# Editing a helical minibinder against an NlpC family hydrolase

A tryptophan, set beside a tyrosine on a helix, is the landmark of this binding site, with strands and loops rich in serine and threonine around it. The target is a cell wall-associated NlpC family hydrolase from Gammaproteobacteria, and the binder is a 63-residue minibinder.

Target sequence: MIGTRWKYTAGVLLLGGLLAGCASAPREPAPVVDARPSAPAAAERSASPAPDHRLQRQAVIEALYAQHDDWAGTPYRLGGASRRGIDCSAFVQTTFASHFDRRLPRSTEGQARVGRPVARTELEAGDLVFFRTGKTRHVGIYVESGQFLHASTSQGVMLSELDNPYWAGNWWTARRP

Starting binder: PHFTEDEEDLIWFGLFELLEDIYYTKATTAAQIGAVIARFRRKHPELSDDVFEAIVELARRKL

Structure prediction before any mutation:
């Protein structure tokens, strides 16, 4: 039924990459501001890594919870980039600009190529998590304890669980930007 | 009879959204799934009947 007509050229650039999973509208400048740091303990205190790593991890977690509190319930809108509606890759882009002073690509496909790959078992706060159904790609930001922050296509901005059968069943890859 | 590239993109995105909502609402019975599909149809009046039916057919295959 589907999948036999992949050769046709999309004619409209205005919504380029729009329906290939959280595709972007025309790019807008990212909001500014840096994330404030916070300090968690690392894995093993007696064999601890450098103190800056633990402080940096906690700061990222706190920034992501603050972002969730600020944006929770913002509806999903394909190509959206505002409080009235935002798509998954725009939400990731805005979050990194606002809290981490980092520029990420506008599209999910571009975000899936940044930094280095990370195994699902080695996720840390701030890692990008990606999901795929057919040609649709979705992105969120790992926070902690199996949770990720994202603009859900059905529910808007929320925290979701990686172990949830829907998200686990659509797992694609992860990146450390 | 064949879908354009834009229509195929709508189909795959619509499938992702519909399955996510079915799971989020924990719909498991035919009546519950039908209610989610009906809500999806009302949310997306811009979709042609052919595109909508393709989305539902794919979703039912994955359920």

All structures and outcomes here are computed, with each outcome judged at a predicted interface, and none is measured. Each edit is made on the best binder so far, which I call the working design.

## 1. Design Y24E

The binder's Tyr24, on helix 1, rests against the target's Gln155. The predicted binding call for Y24E is a gain.

Glu24 hydrogen-bonds to the target's Ser160 and Trp167, probably because a carboxylate is a good acceptor for both a hydroxyl and an indole NH. The binder also resettles: its Phe16 now packs against the target's Tyr166, while its Asp21 gives up a hydrogen bond to Gln155. Y24E is carried forward.

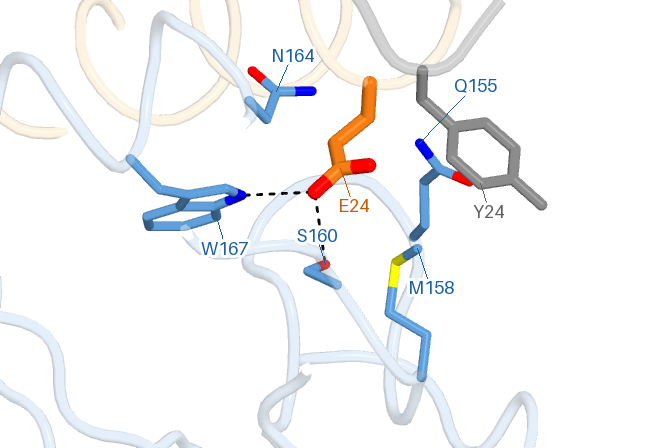
Y24E, with the old side chain in gray, the new one in orange, and the target's Gln155, Met158, Ser160, Asn164 and Trp167 in blue. Throughout, dashed lines are the polar contacts of just the one model drawn; a bond that most other predictions lack is treated as absent in the text.

## 2. Design Y23I

The binder's Tyr23 lies against the target's Pro165 and Tyr166 and has a backbone hydrogen bond with Asn164. Y23I, when placed in the working design, shifts predicted binding very unfavorably.

No reliable pose emerges, so there are no new contacts to read. My guess is that a short, branched isoleucine cannot cover the proline and tyrosine as a flat ring does. Tyr23 stays.

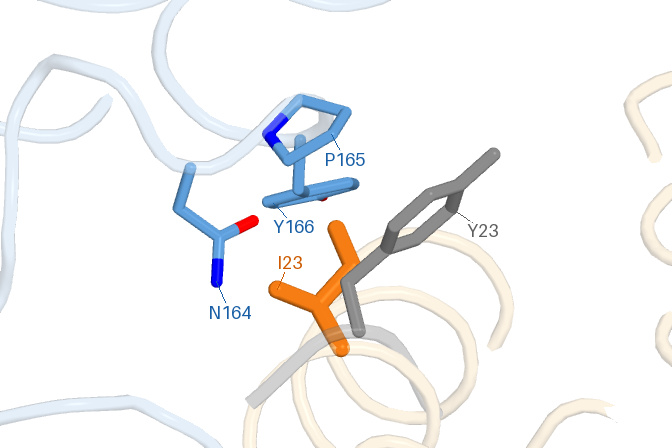
Y23I laid onto the earlier design's pose, beside the target's Asn164, Pro165 and Tyr166.

## 3. Design H2N

His2, in the binder's N-terminal loop, has no lasting contact with the target. The way I see it, H2N is a non-event for predicted binding.

The pose moves, but asparagine finds no partner either, which likely explains the indifference. The working design keeps His2.

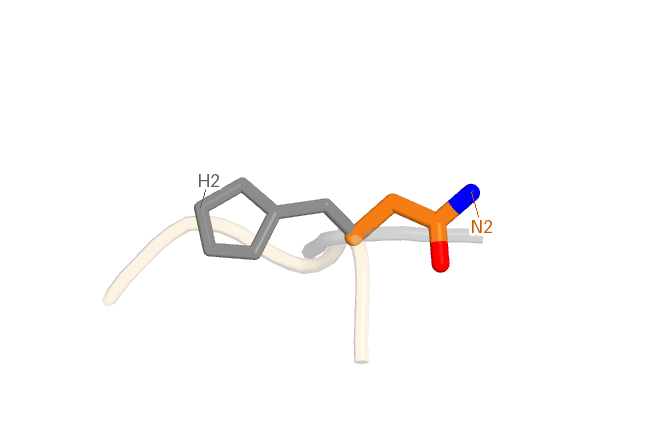
H2N, with no target residue close enough to be drawn.

## 4. Design D21P

Asp21, on the binder's helix 1, sits against the target's Ser154. Introduce D21P and what you get is a steep decline in predicted binding.

The binder can no longer be placed with confidence. Proline lacks the amide hydrogen that a helix uses internally, so it plausibly distorts the stretch carrying the binder's Glu20, Tyr23 and Glu24. The edit is dropped.

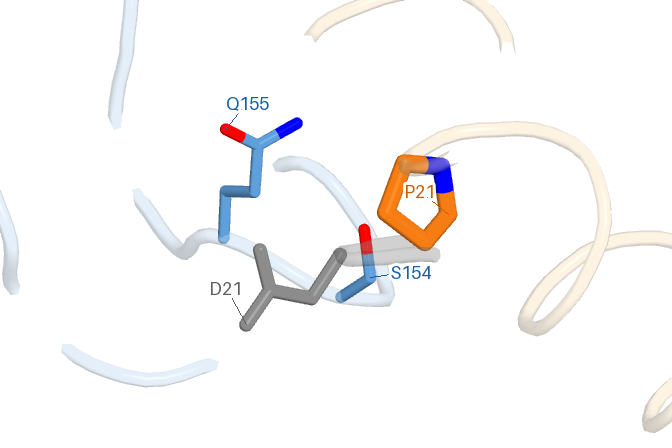
D21P, shown with the target's Ser154 and Gln155.

## 5. Design E20Q

The binder's Glu20 hydrogen-bonds to the target's Ser152 and Thr153, including the Thr153 backbone, and nestles against Tyr166 and Trp167. E20Q is predicted to render the binder far less potent at binding than the working design.

This design has no trustworthy pose. Glutamine is nearly the same size as glutamate, but it loses the charge and trades an acceptor oxygen for a donor NH2. I infer that the hydroxyls and backbone of this target loop call for a carboxylate. Glu20 stays.

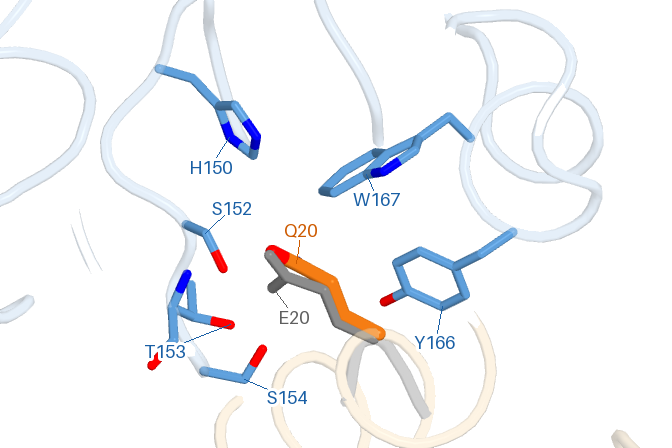
E20Q laid onto the earlier design's pose, among the target's His150, Ser152, Thr153, Ser154, Tyr166 and Trp167.

## 6. Design E53D

Glu53 sits on the binder's helix 3, with no regular partner on the target. Under E53D, the computed affinity hardly moves.

The pose shifts, yet Asp53 also stays out of the interface, where shortening an acidic side chain presumably matters little. The edit is not kept.

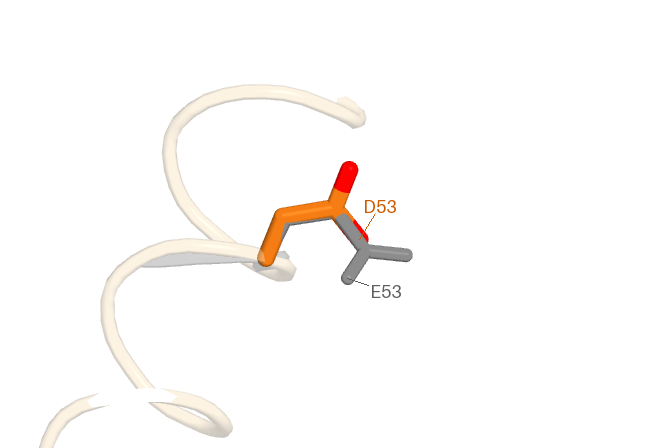
E53D, with the old binder laid onto the new pose and no target residue near enough to draw.

## 7. Design E24T

The binder's Glu24 hydrogen-bonds to the target's Ser160 and Trp167. For E24T, the modelled binding call is a loss.

Thr24 leans on the target's Gln155, as the original tyrosine does, and the binder's Asp21 regains its hydrogen bond to that residue. Threonine is polar but probably too short to reach Ser160 and Trp167. Glu24 remains.

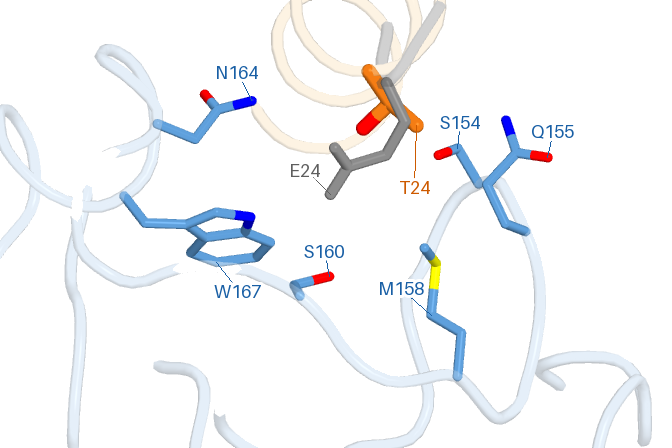
E24T, with target residues including Gln155, Met158, Ser160 and Trp167.

## 8. Design E8F

Glu8, early in the binder's helix 1, makes no consistent target contact. Placed in the working design, E8F shifts computed binding unfavorably.

Phe8 finds nothing to hold either. The pose changes, however, and the binder loses both the salt bridge from its Asp9 to the target's Lys135 and the packing of its Trp12 against the target's Gly134. The cost therefore looks indirect, and the edit is discarded.

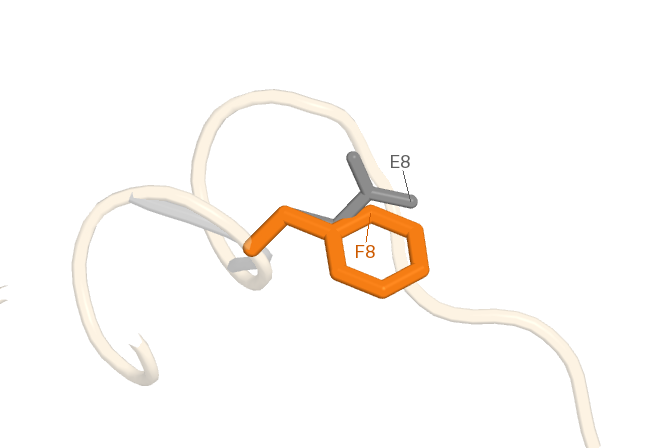
E8F, with the old binder laid onto the new pose and no target residue within drawing range.

## 9. Design L19V

The binder's Leu19, on helix 1, presses against the target's Tyr166. As I read the prediction, L19V is a loss for binding.

Val19 still touches Tyr166. In the shifted pose, the binder's Glu24 picks up the target's Met158, while its Glu20 stops packing against Thr153. Valine's shorter reach and weaker preference for helices may both contribute. Leu19 is retained.

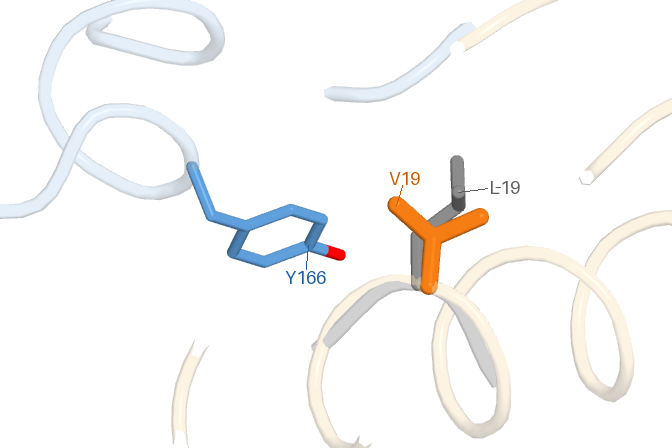
L19V beside the target's Tyr166.

## 10. Design E46D

Glu46 lies in a binder loop and has no persistent contact with the target. Introduce E46D and you get essentially no shift in predicted binding.

Asp46 is equally unengaged despite a change in pose, as seems reasonable for a conservative swap outside the interface. Glu46 stays.

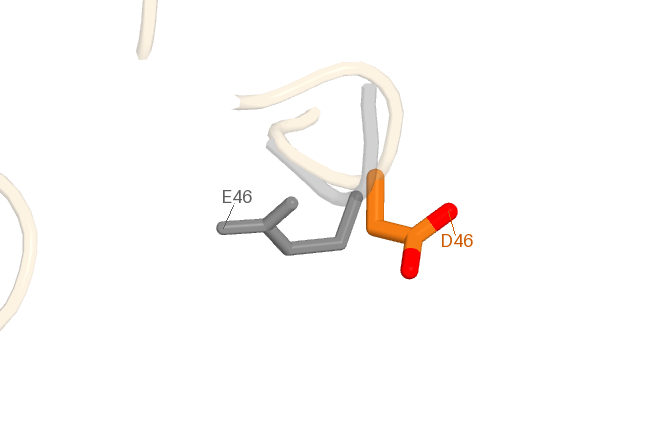
E46D, with the old binder laid onto the new pose and no target residue close enough to show.

## 11. Design D21Q

The binder's Asp21 rests on Ser154, in the target loop that Glu20 also grips. By the prediction, D21Q leaves the binder much less potent at binding.

Gln21 still meets Ser154, and the binder's Glu20 even adds a hydrogen bond to that residue's backbone as the pose moves. The contacts do not explain so large a drop, though a longer side chain may fit awkwardly here. The edit is dropped.

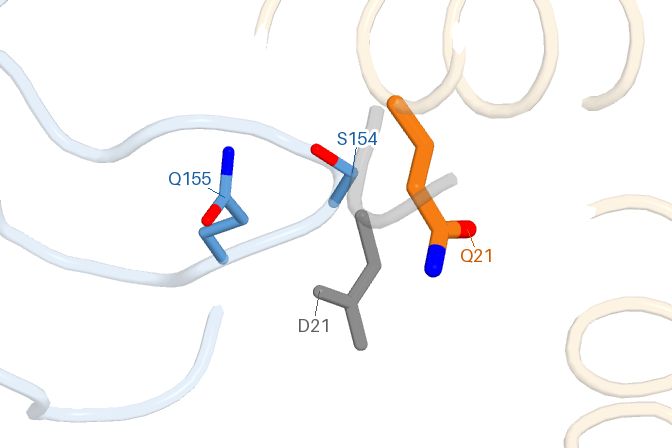
D21Q next to the target's Ser154 and Gln155.

## 12. Design D21G

This edit removes the side chain with which the binder's Asp21 touches the target's Ser154. Under D21G, the predicted affinity moves upward.

Gly21 makes a backbone hydrogen bond with Ser154, and in the adjusted pose the binder's Glu24 packs against the target's Met158. Glycine usually costs helix stability, but here it may let the target loop settle against the helix. That reading also fits the poor showing of the bulkier glutamine and of proline, which constrains the backbone. D21G joins Y24E in the working design.

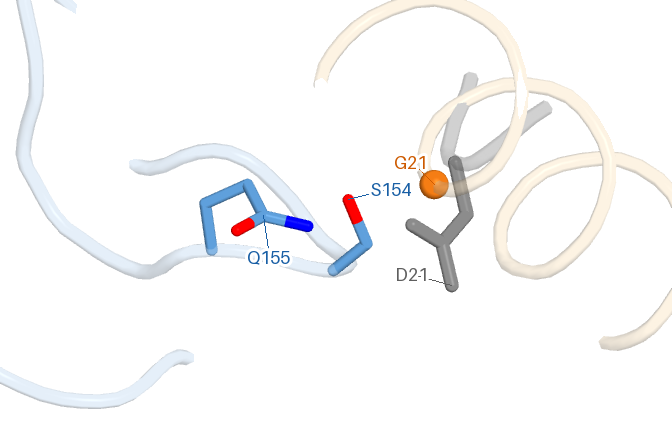
D21G alongside the target's Ser154 and Gln155.

## 13. Design E8M

The binder's Glu8 still lacks a stable partner on the target. The computed binding call for E8M is no real change.

The pose shifts, but Met8 gains no lasting contact. Since methionine removes the charge at no apparent cost, the trouble with phenylalanine more likely comes from its rigid bulk. Glu8 is kept.

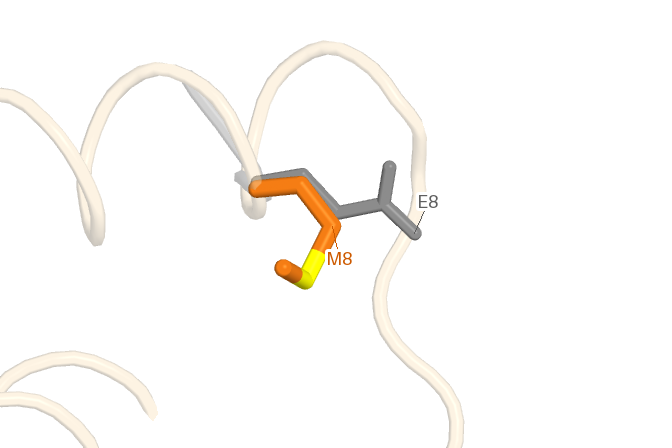
E8M, with the old binder laid onto the new pose and no target residue near enough to appear.

## 14. Design E24R

The binder's Glu24 now lies against the target's Met158 as well as hydrogen-bonding to Ser160 and Trp167. E24R, put into the working design, shifts predicted binding sharply for the worse.

No dependable pose is found. Arginine is longer, positively charged and a hydrogen-bond donor, so it probably cannot fill a spot that suits an acceptor. Glu24 stays.

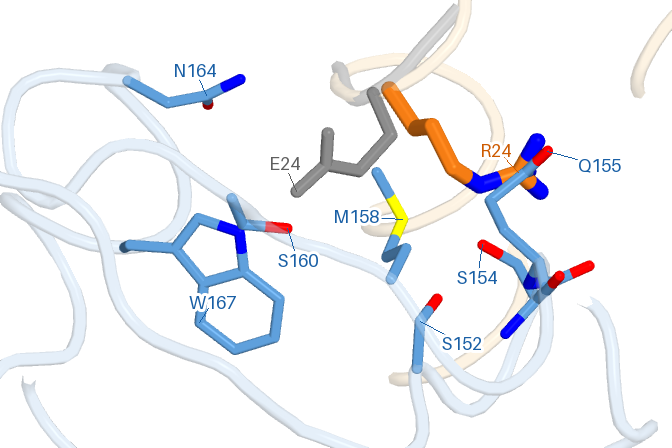
E24R laid onto the earlier design's pose, with target residues including Gln155, Met158, Ser160 and Trp167.

## 15. Design W12D

In the working design, Trp12 on helix 1 lies across the target's Thr133 and Gly134. The way I see it, W12D is a gain for modelled binding.

Asp12 hydrogen-bonds to the backbone of the target's Lys135 and Thr136 and to the Thr136 side chain, and it packs against Lys135. Exposed backbone NH groups and a hydroxyl beside a lysine make a natural home for a small carboxylate, and these bonds likely outweigh the lost ring packing. W12D is carried forward.

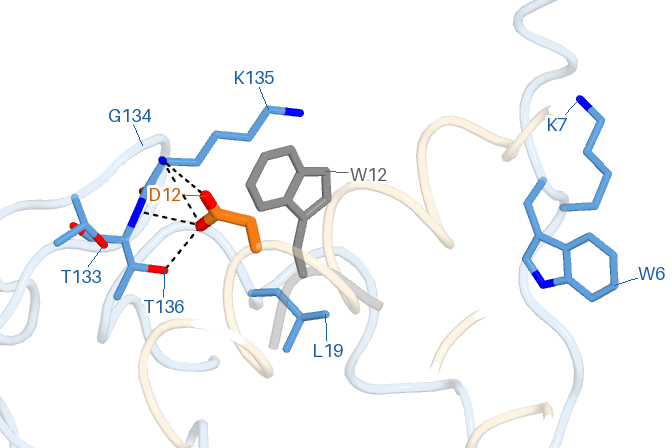
W12D, with target residues including Thr133, Gly134, Lys135 and Thr136.

## 16. Design H2M

His2, near the binder's N terminus, remains without a firm target contact. Introduce H2M and the result is no appreciable shift in computed binding.

Methionine stays unattached too, although the pose moves. With polar and hydrophobic replacements both neutral, this position appears to contribute little. His2 stays.

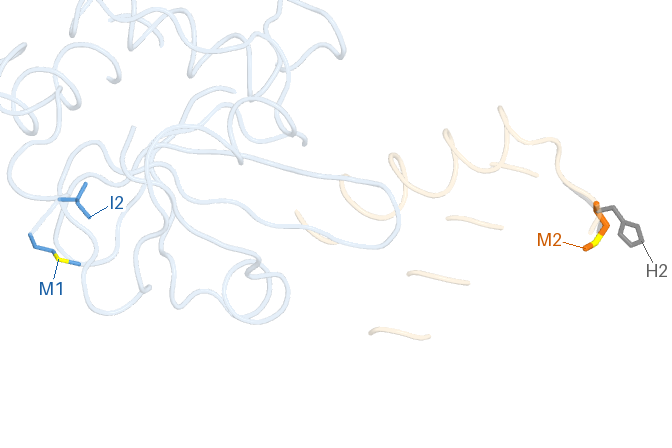
H2M, shown with the target's Met1 and Ile2.

## 17. Design D9E

Asp9, on the binder's helix 1, forms a salt bridge with the target's Lys135. D9E is expected to leave the binder about as potent at binding as the working design.

Glu9 loses the bridge and only grazes the target's Leu19. This suggests that the bridge is worth little here, perhaps because the binder's Asp12 already engages Lys135. The edit is not adopted.

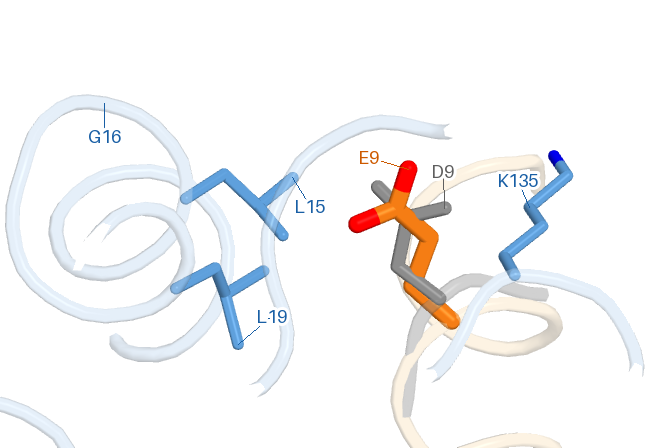
D9E, with the target's Leu15, Gly16, Leu19 and Lys135.

## 18. Design E17L

Glu17, on the binder's helix 1, lies along the target's Thr153 and Ser154. Under E17L, the modelled affinity moves downward.

Leu17 touches the same residues, but the pose shifts. The binder's Phe13 comes off the target's Thr136, and its Lys43, on helix 2, loses a hydrogen bond to the Thr153 backbone. Leucine may suit this polar loop poorly, or glutamate may help position Lys43. Glu17 is retained.

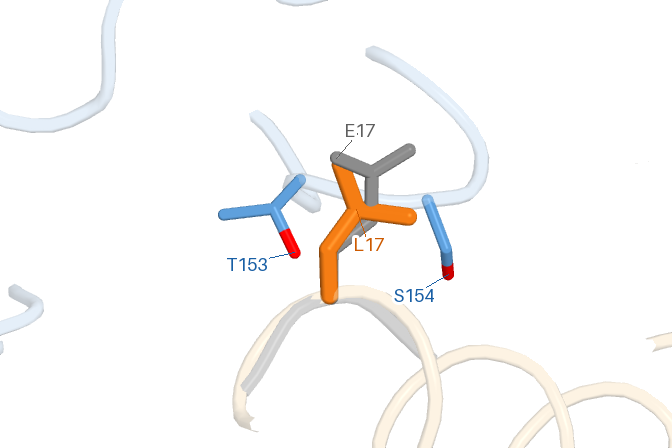
E17L beside the target's Thr153 and Ser154.

## What this target wants from a binder

The best design overall is design 15, carrying W12D/D21G/Y24E. It is predicted to bind far better than the starting binder, and its interface is modelled with confidence.

Final binder: PHFTEDEEDLIDFGLFELLEGIYETKATTAAQIGAVIARFRRKHPELSDDVFEAIVELARRKL

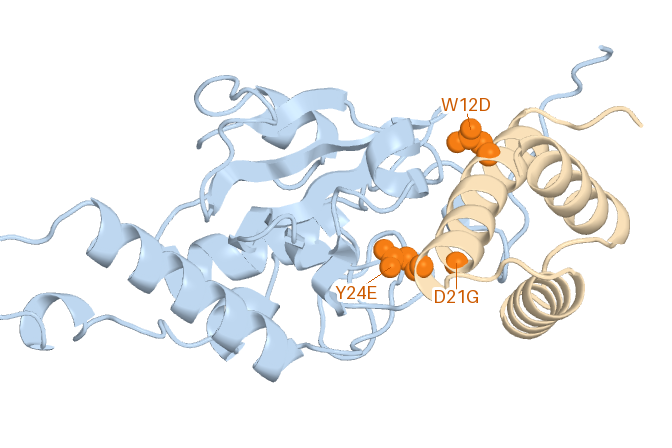
The whole final complex, with the target in pale blue, the binder in pale orange and the side chains changed by W12D/D21G/Y24E as orange spheres.

The predictions favor a binder helix that presents carboxylates to the target's hydrogen-bond donors. The binder's Asp12 meets the target's Lys135 and Thr136, its Glu20 meets Ser152 and Thr153, and its Glu24 meets Ser160 and Trp167. Beside the target's Ser154, they favor glycine at binder position 21 and glutamate over leucine at 17.

Around the target's Tyr166, they favor broad packing surfaces, with tyrosine over isoleucine at binder position 23 and leucine over valine at 19. The binder's Phe13 reaches the target's Tyr76, and its Phe16 sits among His138, Tyr166 and Trp167. Both rings look central, but neither is edited, so that view rests on contacts alone.

The predictions argue most strongly against glutamine at binder position 20, proline or glutamine at 21, isoleucine at 23 and arginine at 24. Threonine at 24 costs less, as does phenylalanine at 8, a position outside the interface. Positions 2, 9, 46 and 53 tolerate the edits tried, with no predicted benefit.